Redesigning an antibody against a DNA repair methyltransferase

The target is methylated-DNA--[protein]-cysteine S-methyltransferase from an Anaerolineae bacterium.

Target sequence: MPDFYGQVYALVRAIPPGQVLNYGAVAAWLGQPRAARAVGYALNRLPPGSDIPWHRVVGKRGSQGKISLRAFQYSVEEQIARLRAEGVVFDAEAQFPLDRYLWQPDPAEVAHLLKTTSEADAAPPSPPTATNHSSDG

Starting antibody Fv, numbered sequentially along each chain: VH: QVQLVQSGAEVKKPGASVKVSCKASGYTFTNAPTHWVRQAPGQGLEWMGYIFFRSGDAEYNQKFKDRVTMTRDTSTSTVYMELSSLRSEDTAVYYCARRASRRSWELYWGQGTLVTVSS VL: DVVMTQSPLSLPVTLGQPASISCRSSQSQLYFPGLTQLHWFQQRPGQSPRRLIYKVSNRVSGVPDRFSGSGSGTDFTLKISRVEAEDVGVYYCSQETPNSVTFGGGTKVEIK

Predicted structure:
């Protein structure tokens, strides 16, 4: 079984274009429903040019999806642009109905994804200091 | 759009085996599992197991674990369910089912295959 | 093993009247991966089943809005607000885990 960061990457890689998960939903699917902030840390450690679709992980405000950027190499505008290109329609406050775009996989599908994830897909261990990462979300 | 077409009805004697096929046509490419579900005459639905088409990984209902095998042929977009050591209580319609797509919770079902086990 | 218990087993209903079907799980849905993996299926006479409701309360595309699902924990309900002739058939609930699917015993809806 890969470590938590590797599990985050495996799950996020599987989110289809035009669909999203909020940080809490990623954490809940991985059996760690209180670990939304750690999901943000995991995505913030992705190397530049990663093909992991971090832009499909969004913040939540009530029933709305909102952009709450936790990856320091990308802007809010970049995330919005990528999601718009995949068919997500934002309102004037840069929010969208979360239930319309929320990815809802089968439990068997998620278990299978995690079972087949290799250690090579895991992020490197965090540096000894936290100065290079934002945890706000 | 995926269409699931199953093999025809079969009559078997107790102790024999049966292998039912389920061919996907149209868009066949998915990570979702294909399920096998049976229904004895006048009875409810009973889950037998599932198979992942690409990996061939399968999970079986414990009730059938020693008698059921699910396989697939990637070149023909076909999954198979084989049930051995047949008994009269295995008389049922056998269905395959899978999700229509990654975005849809609609389940596509095969037309069903009647397997009759009689002496 | 999870046991899914449906009630009633038979539900005769007058056209245009509501119908309510209960499904109870022997184990809380809150402890399984995907926590709300409770689905509803309809099987019309002579047809393959079809999914109506996924994850407790979400209608599959094309399912009329007279169908609604609700519930939590171990107790779940499918409601038909006004039964129509095409709603005749058997309704099944199901619970899904990473390695199993369990169906309820079914509820036969018929017009009286």
């Amino acid at each position: 079984m890969p470590d938590f960061y590797g599990q985050v990457y495996a799950l996020v890689r599987a989110i289809p274009p035009g669909q999203v998960l909020n940080y809490g939903a990623v954490a809940a699917w991985l059996g760690q429903p209180r670990a939304a902030r750690a999901v943000g840390y995991a995505l913030n450690r992705l190397p530049p040019g990663s093909d992991i679709p971090w832009h499909r992980v969004v913040g939540k405000r009530g029933s709305q999806g909102k952009i709450s950027l936790r990856a320091f190499q990308y802007s809010v505008e970049e995330q919005i642009a990528r999601l718009r290109a995949e068919g997500v329609v934002f309102d004037a406050e840069a929010q969208f109905p979360l239930d319309r775009y929320l990815w809802q996989p089968d439990p068997a599908e998620v278990a299978h994804l995690l079972k087949t994830t290799s250690e090579a897909d895991a992020a490197p261990p965090s540096p000894p200091t936290a100065t290079n990462h934002s945890s706000d979300g | 759009q995926v269409q699931l077409v199953q093999s025809g009805a079969e009559v078997k004697k107790p102790g024999a085996s049966v292998k039912v096929s389920c061919k996907a046509s149209g868009y066949t490419f998915t990570n979702a599992p294909t399920h096998w579900v049976r229904q004895a005459p006048g009875q409810g639905l009973e889950w037998m197991g599932y198979i992942f088409f690409r990996s061939g990984d399968a999970e079986y209902n414990q009730k059938f674990k020693d008698r059921v095998t699910m396989t697939r042929d990637t070149s023909t977009s076909t999954v198979y369910m084989e049930l051995s050591s047949l008994r009269s209580e295995d008389t049922a319609v056998y269905y395959c089912a899978r999700r229509a797509s990654r975005r849809s919770w609609e389940l596509y079902w095969g037309q069903g295959t009647l397997v009759t086990v009689s002496s | 093993d999870v046991v899914m218990t449906q009630s009633p087993l038979s539900l005769p209903v007058t056209l245009g009247q509501p119908a309510s079907i209960s499904c109870r799980s022997s184990q809380s849905q809150l402890y399984f991966p995907g926590l709300t993996q409770l689905h509803w299926f309809q099987q019309r006479p002579g047809q393959s089943p079809r999914r109506l409701i996924y994850k407790v309360s979400n209608r599959v595309s094309g399912v009329p809005d007279r169908f609604s699902g609700s519930g939590s924990g171990t107790d779940f309900t499918l409601k038909i607000s006004r039964v129509e002739a095409e709603d005749v058939g058997v309704y099944y609930c199901s619970q899904e885990t990473p390695n199993s699917v369990t169906f309820g015993g079914g509820t036969k809806v018929e017009i009286k």

All structures and binding effects here are predicted by a model, not measured in experiments.

If VH carries P to N at position 33 and Y to F at position 50, and VL carries P to Y at position 98, does predicted binding get stronger? No, it weakens sharply. In the starting design, our incumbent, VH Y50 and VL P98 rest on A108 and P107 at the start of a target helix, while VH P33 grazes the target. The variant has no reliable pose, so the cause is unclear.

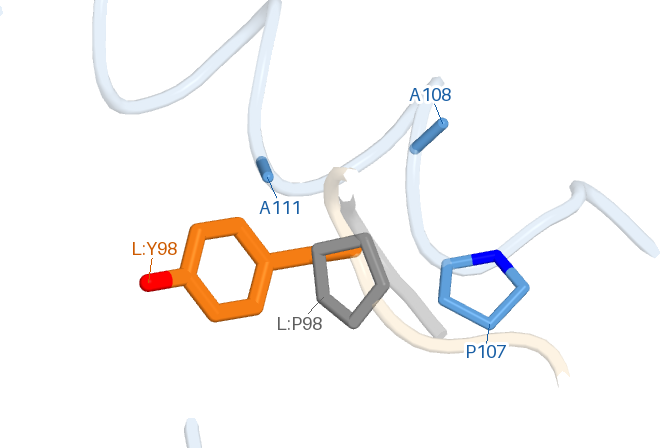
VL P to Y at position 98 near target P107, A108 and A111, with the old side chain gray, the new one orange and the target blue. The close-ups each come from a single predicted structure, whose polar contacts are dashed; the discussion ignores those that don't recur across predictions.

Is a design with P to G at position 33 and F to Y at position 52, both in VH, predicted to bind less well than the incumbent? Yes, far less well. VH F52, in CDR-H2, lies against target A108, E109 and H112. An added hydroxyl may not fit there, or glycine may loosen CDR-H1, but the model cannot place this variant confidently.

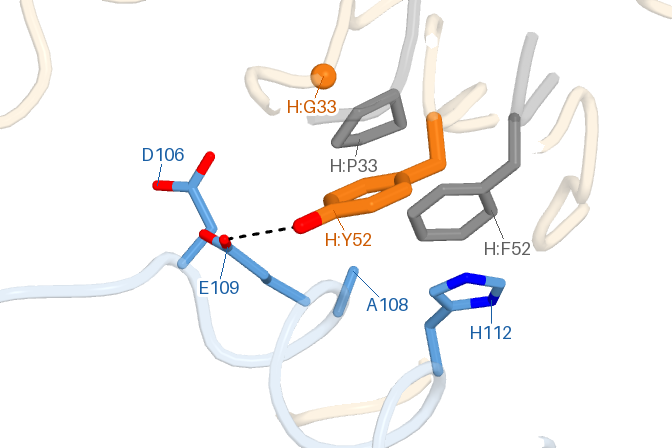
VH F to Y at position 52 and P to G at position 33, with target D106, A108, E109 and H112.

Will the modelled grip loosen after F to Y at position 52 and R to K at position 102 in VH, plus Y to P at position 54 in VL? Yes, it loosens. VH R102 has no lasting target contact, and the framework residue VL Y54 only brushes target Q104. Proline could distort that framework, though the uncertain pose leaves this open.

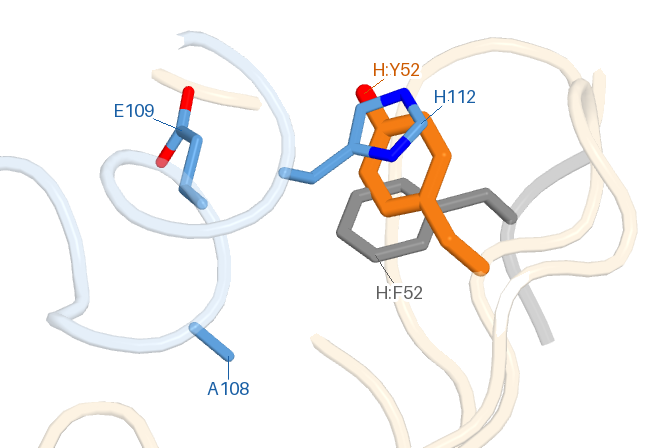
VH F to Y at position 52 beside target A108, E109 and H112.

Would A to L at position 32 and R to F at position 99, both in VH, strengthen predicted binding? No, it drops steeply. VH A32 is marginal to the interface, but VH R99 in CDR-H3 forms a salt bridge with target D106. No dependable pose emerges; phenylalanine plausibly leaves that acid without a partner.

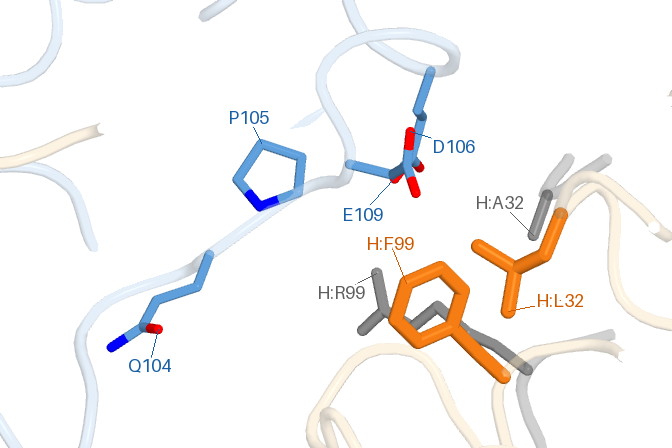
VH R to F at position 99 and A to L at position 32, with target Q104, P105, D106 and E109.

Does a design with F to L at position 52 and R to K at position 99 in VH bind less well in the model? Yes, much less well, with no convincing pose. Both mutations look conservative, yet leucine lacks the flat ring that covers the target helix, and lysine has less reach toward target D106. Either could matter.

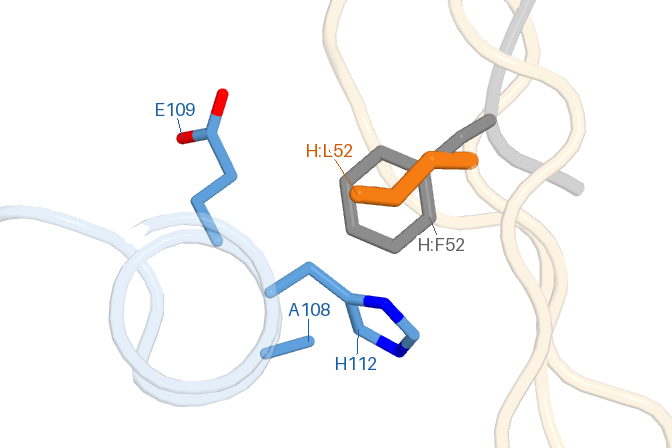
VH F to L at position 52 near target A108, E109 and H112.

Is the target expected to be held less tightly after A to P at position 32 and F to Y at position 52 in VH? Yes, far less tightly, and the pose is unresolved. Proline may strain CDR-H1 near target D106. Tyrosine at VH 52 keeps appearing in losing designs, which is suspicious, but it never appears alone.

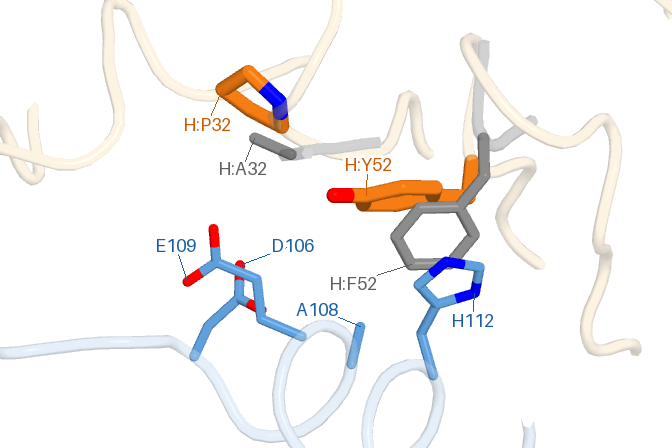
VH F to Y at position 52 and A to P at position 32, with target D106, A108, E109 and H112.

If VH takes F to Y at position 52 and D to K at position 57, and VL takes P to W at position 33, does computed binding improve? No, it gets much worse. VL P33 has no stable contact, whereas VH D57 hydrogen-bonds to target H112. Reversing that charge may disrupt the pairing, though there is no trustworthy pose to check.

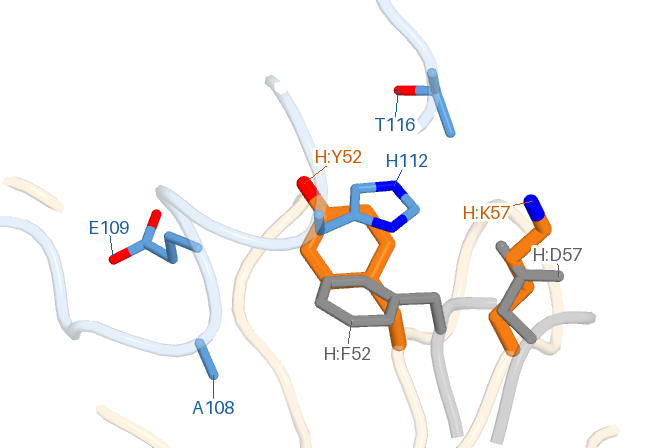
VH F to Y at position 52 and D to K at position 57, with target A108, E109, H112 and T116.

Is a design with P to A at position 33 and Q to Y at position 37 in VL predicted to bind less well? No, it binds better and becomes the incumbent, carrying both CDR-L1 mutations forward. VL Q37 rested only on target P107. The tyrosine spans target W29, P105 and P107 and hydrogen-bonds to the P105 backbone, while VL A33 also reaches W29. Aromatic rings suit proline and tryptophan surfaces, which probably helps. The pose shifts too, pulling VH W105 off target Q104.

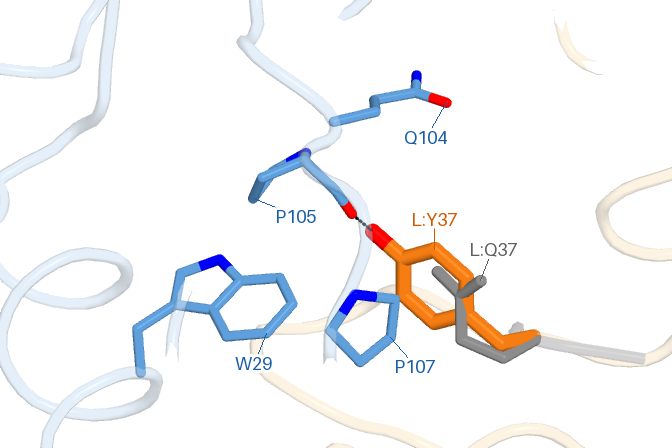
VL Q to Y at position 37 with target W29, Q104, P105 and P107, the old binder overlaid on the new pose.

Will predicted binding weaken after F to Y at position 29, A to K at position 32 and P to R at position 33 in VH? Yes, greatly. VH 29 stays clear of the target, while VH K32 and R33 form new salt bridges with target E109 and D106. But the binder shifts, breaking the bridges from VH E59 to target K115 and from VH R102 to target E109. The new pairs apparently fail to repay the disturbance.

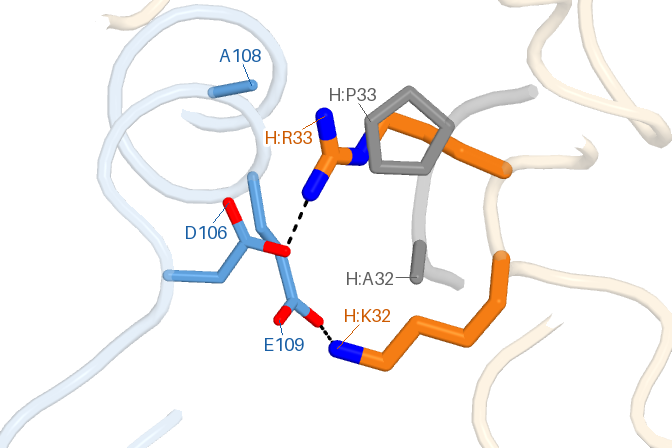
VH P to R at position 33 and A to K at position 32, with target D106, A108 and E109.

Would F to W at position 32, A to T at position 33 and N to D at position 99 in VL tighten modelled binding? No, it weakens. VL F32 and A33 both lean on target W29. The tryptophan moves to target A28 and G31, the threonine barely reaches W29, and VL D99 loses a faint contact with target A111. Poorer coverage of W29 may contribute, although VL L35 now touches it.

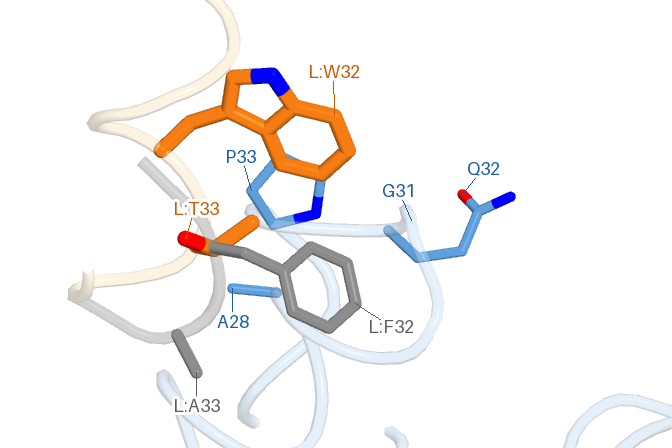
VL F to W at position 32 and A to T at position 33 with target A28, G31, Q32 and P33, the old binder overlaid on the new pose.

Does a design with Y to A at position 50 and S to P at position 55 in VH, plus Y to E at position 37 in VL, have weaker predicted binding? Yes, far weaker, with no settled pose. It removes the rings resting on target A108 and the W29 patch, and puts proline beside target H112. Glutamate seems a poor match for that largely nonpolar patch.

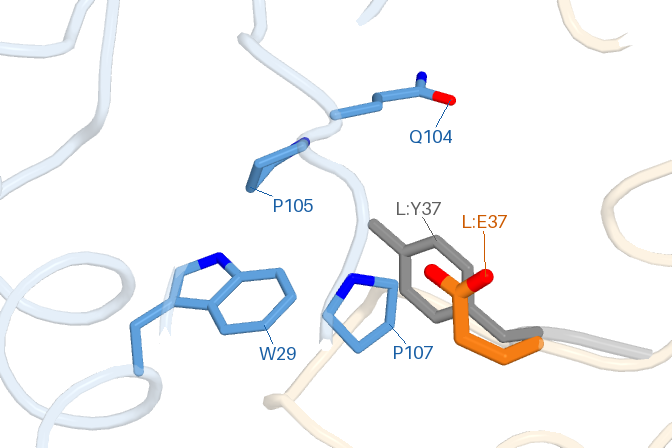
VL Y to E at position 37 with target W29, Q104, P105 and P107, the variant overlaid on the earlier pose.

Will the target be bound less tightly in the model after T to A at position 30 and Y to A at position 50 in VH? Yes, less tightly. VH 30 makes no regular contact either way. Alanine at VH 50 cannot reach target A108, and the bridge from VH E59 to target K115 disappears, so the missing ring is the likelier cause.

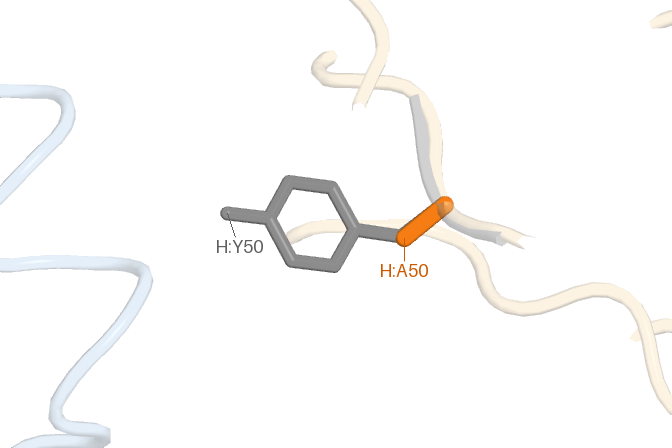
VH Y to A at position 50, the old binder overlaid on the new pose, with no target residue near enough to draw.

If VH carries N to R at position 31 and S to D at position 55, and VL carries E to Q at position 96, is stronger binding predicted? Yes, and all three pass into the new incumbent. VL E96, in CDR-L3, sat close to the like charge of target D106; glutamine hydrogen-bonds to it instead. VH D55 turns a glancing contact with target H112 into a hydrogen bond, while VH R31 stays peripheral. The pose shifts, and VH R99 switches from target D106 to E109. Relieving the repulsion plausibly helps, but its share is unknown.

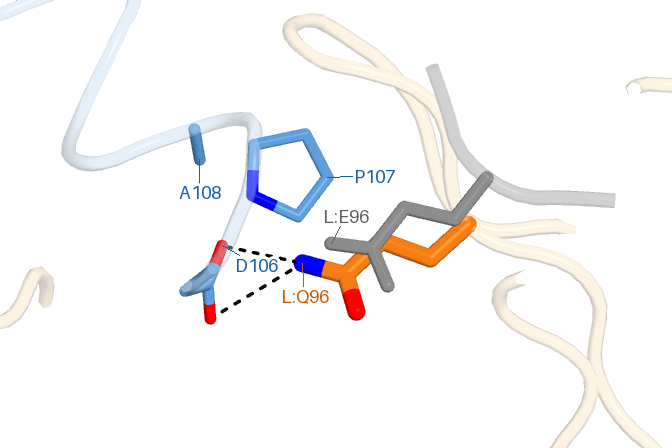
VL E to Q at position 96 near target D106, P107 and A108.

Is a design with F to P at position 29 and D to W at position 55 in VH expected to bind less well? No, about equally well, so the incumbent stays. VH 29 remains out of contact. Tryptophan still lies against target H112, and as the pose shifts VH D57 takes over the hydrogen bond, which may explain the tolerance.

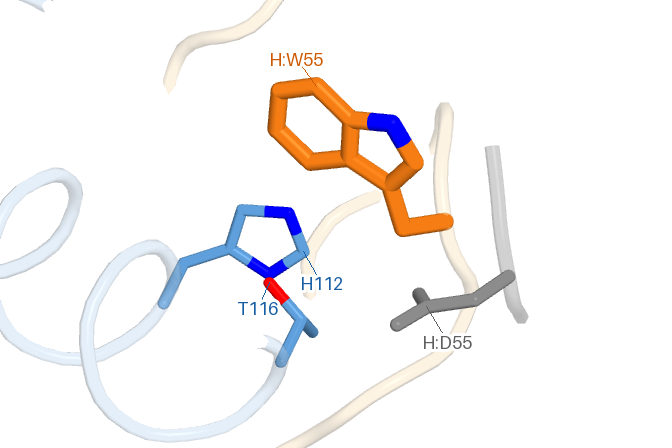
VH D to W at position 55 beside target H112 and T116.

Will the predicted hold slacken after R to Y at position 31 and D to T at position 55 in VH, with Y to L at position 37 in VL? Yes, severely. VH Y31 only skims the target, and VH T55 keeps the bond to target H112. VL L37, however, retains only target P107, losing W29 and P105. That is the likeliest culprit, though the shifted pose also costs salt bridges to target E109 and K115.

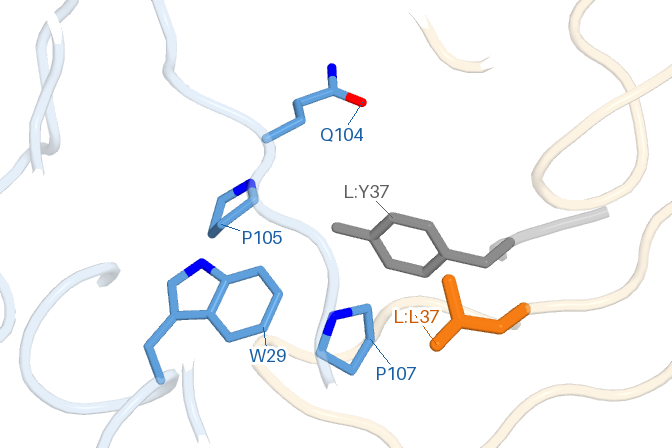
VL Y to L at position 37 with target W29, Q104, P105 and P107.

Would D to A at position 55 in VH, with F to I at position 32 and Y to T at position 37 in VL, raise predicted affinity? No, it falls. VH A55 nearly leaves target H112, although VH D57 picks up the hydrogen bond. VL I32 keeps target W29 but loses A28, and VL T37 reaches only target P107. Smaller side chains seem to leave this surface underfilled.

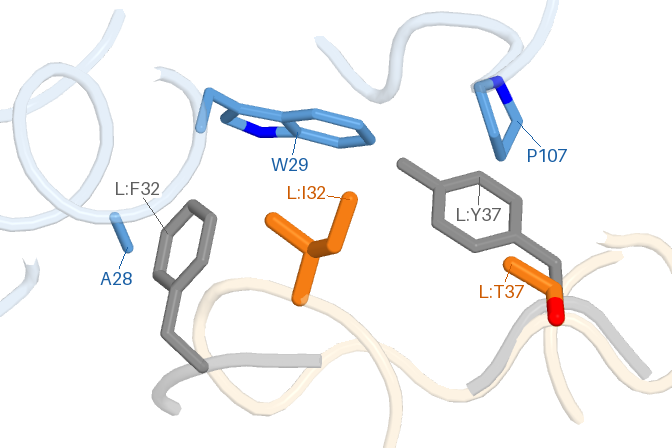
VL Y to T at position 37 and F to I at position 32 with target A28, W29 and P107, the old binder overlaid on the new pose.

Does a design with A to Y at position 100 and R to L at position 102 in VH, plus F to Y at position 32 in VL, bind less well in the model? No, it binds better, and all three are kept. VL 32 moves from target A28 and W29 to cover G24, A25, A28 and L102, and hydrogen-bonds to target N22. VH L102 gives up arginine's bonds to the backbone of target A14 and I15 but escapes the like charge of target R56, and VH R31 now bonds to the A14 backbone. VH 100 makes no sustained contact. Both the wider coverage and the charge relief could contribute.

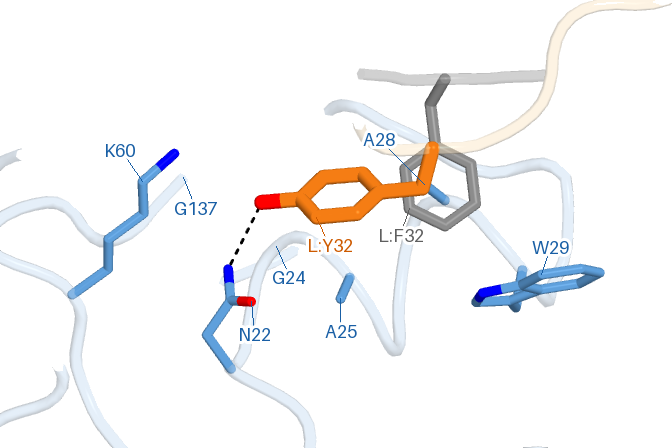
VL F to Y at position 32 with target N22, G24, A25, A28, W29, K60 and G137.

This design is the best overall, predicted to bind far better than the start, with a moderately confident interface: VH: QVQLVQSGAEVKKPGASVKVSCKASGYTFTRAPTHWVRQAPGQGLEWMGYIFFRDGDAEYNQKFKDRVTMTRDTSTSTVYMELSSLRSEDTAVYYCARRYSLRSWELYWGQGTLVTVSS VL: DVVMTQSPLSLPVTLGQPASISCRSSQSQLYYAGLTYLHWFQQRPGQSPRRLIYKVSNRVSGVPDRFSGSGSGTDFTLKISRVEAEDVGVYYCSQQTPNSVTFGGGTKVEIK

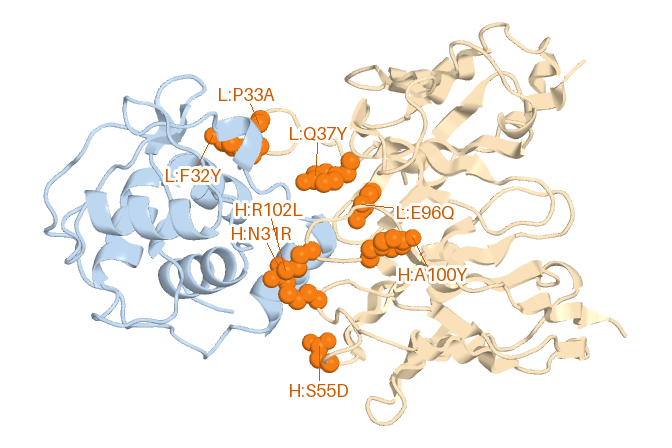
The final complex, with the target pale blue, the binder pale orange and side chains changed from the start as orange spheres.

So what does this target want? The predictions favor aromatic coverage of its nonpolar surfaces: tyrosine at VL 37 over target W29, P105 and P107, tyrosine at VL 32 reaching target N22, and VH Y50 and F52 on the helix around target A108. Around these rings they favor matched polar partners: neutral glutamine at VL 96 for target D106, arginine at VH 99 for target E109, and acids at VH 57 and 59 for target K115. VH 55 is more flexible, with aspartate or tryptophan both able to meet target H112.

The predictions argue against smaller side chains at VL 37 or VH 50, replacing VH F52, crowding VH 32 and 33 with long basic residues, and leaving like charges beside target D106 or R56. Because every mutation arrives with others, these preferences remain inferences.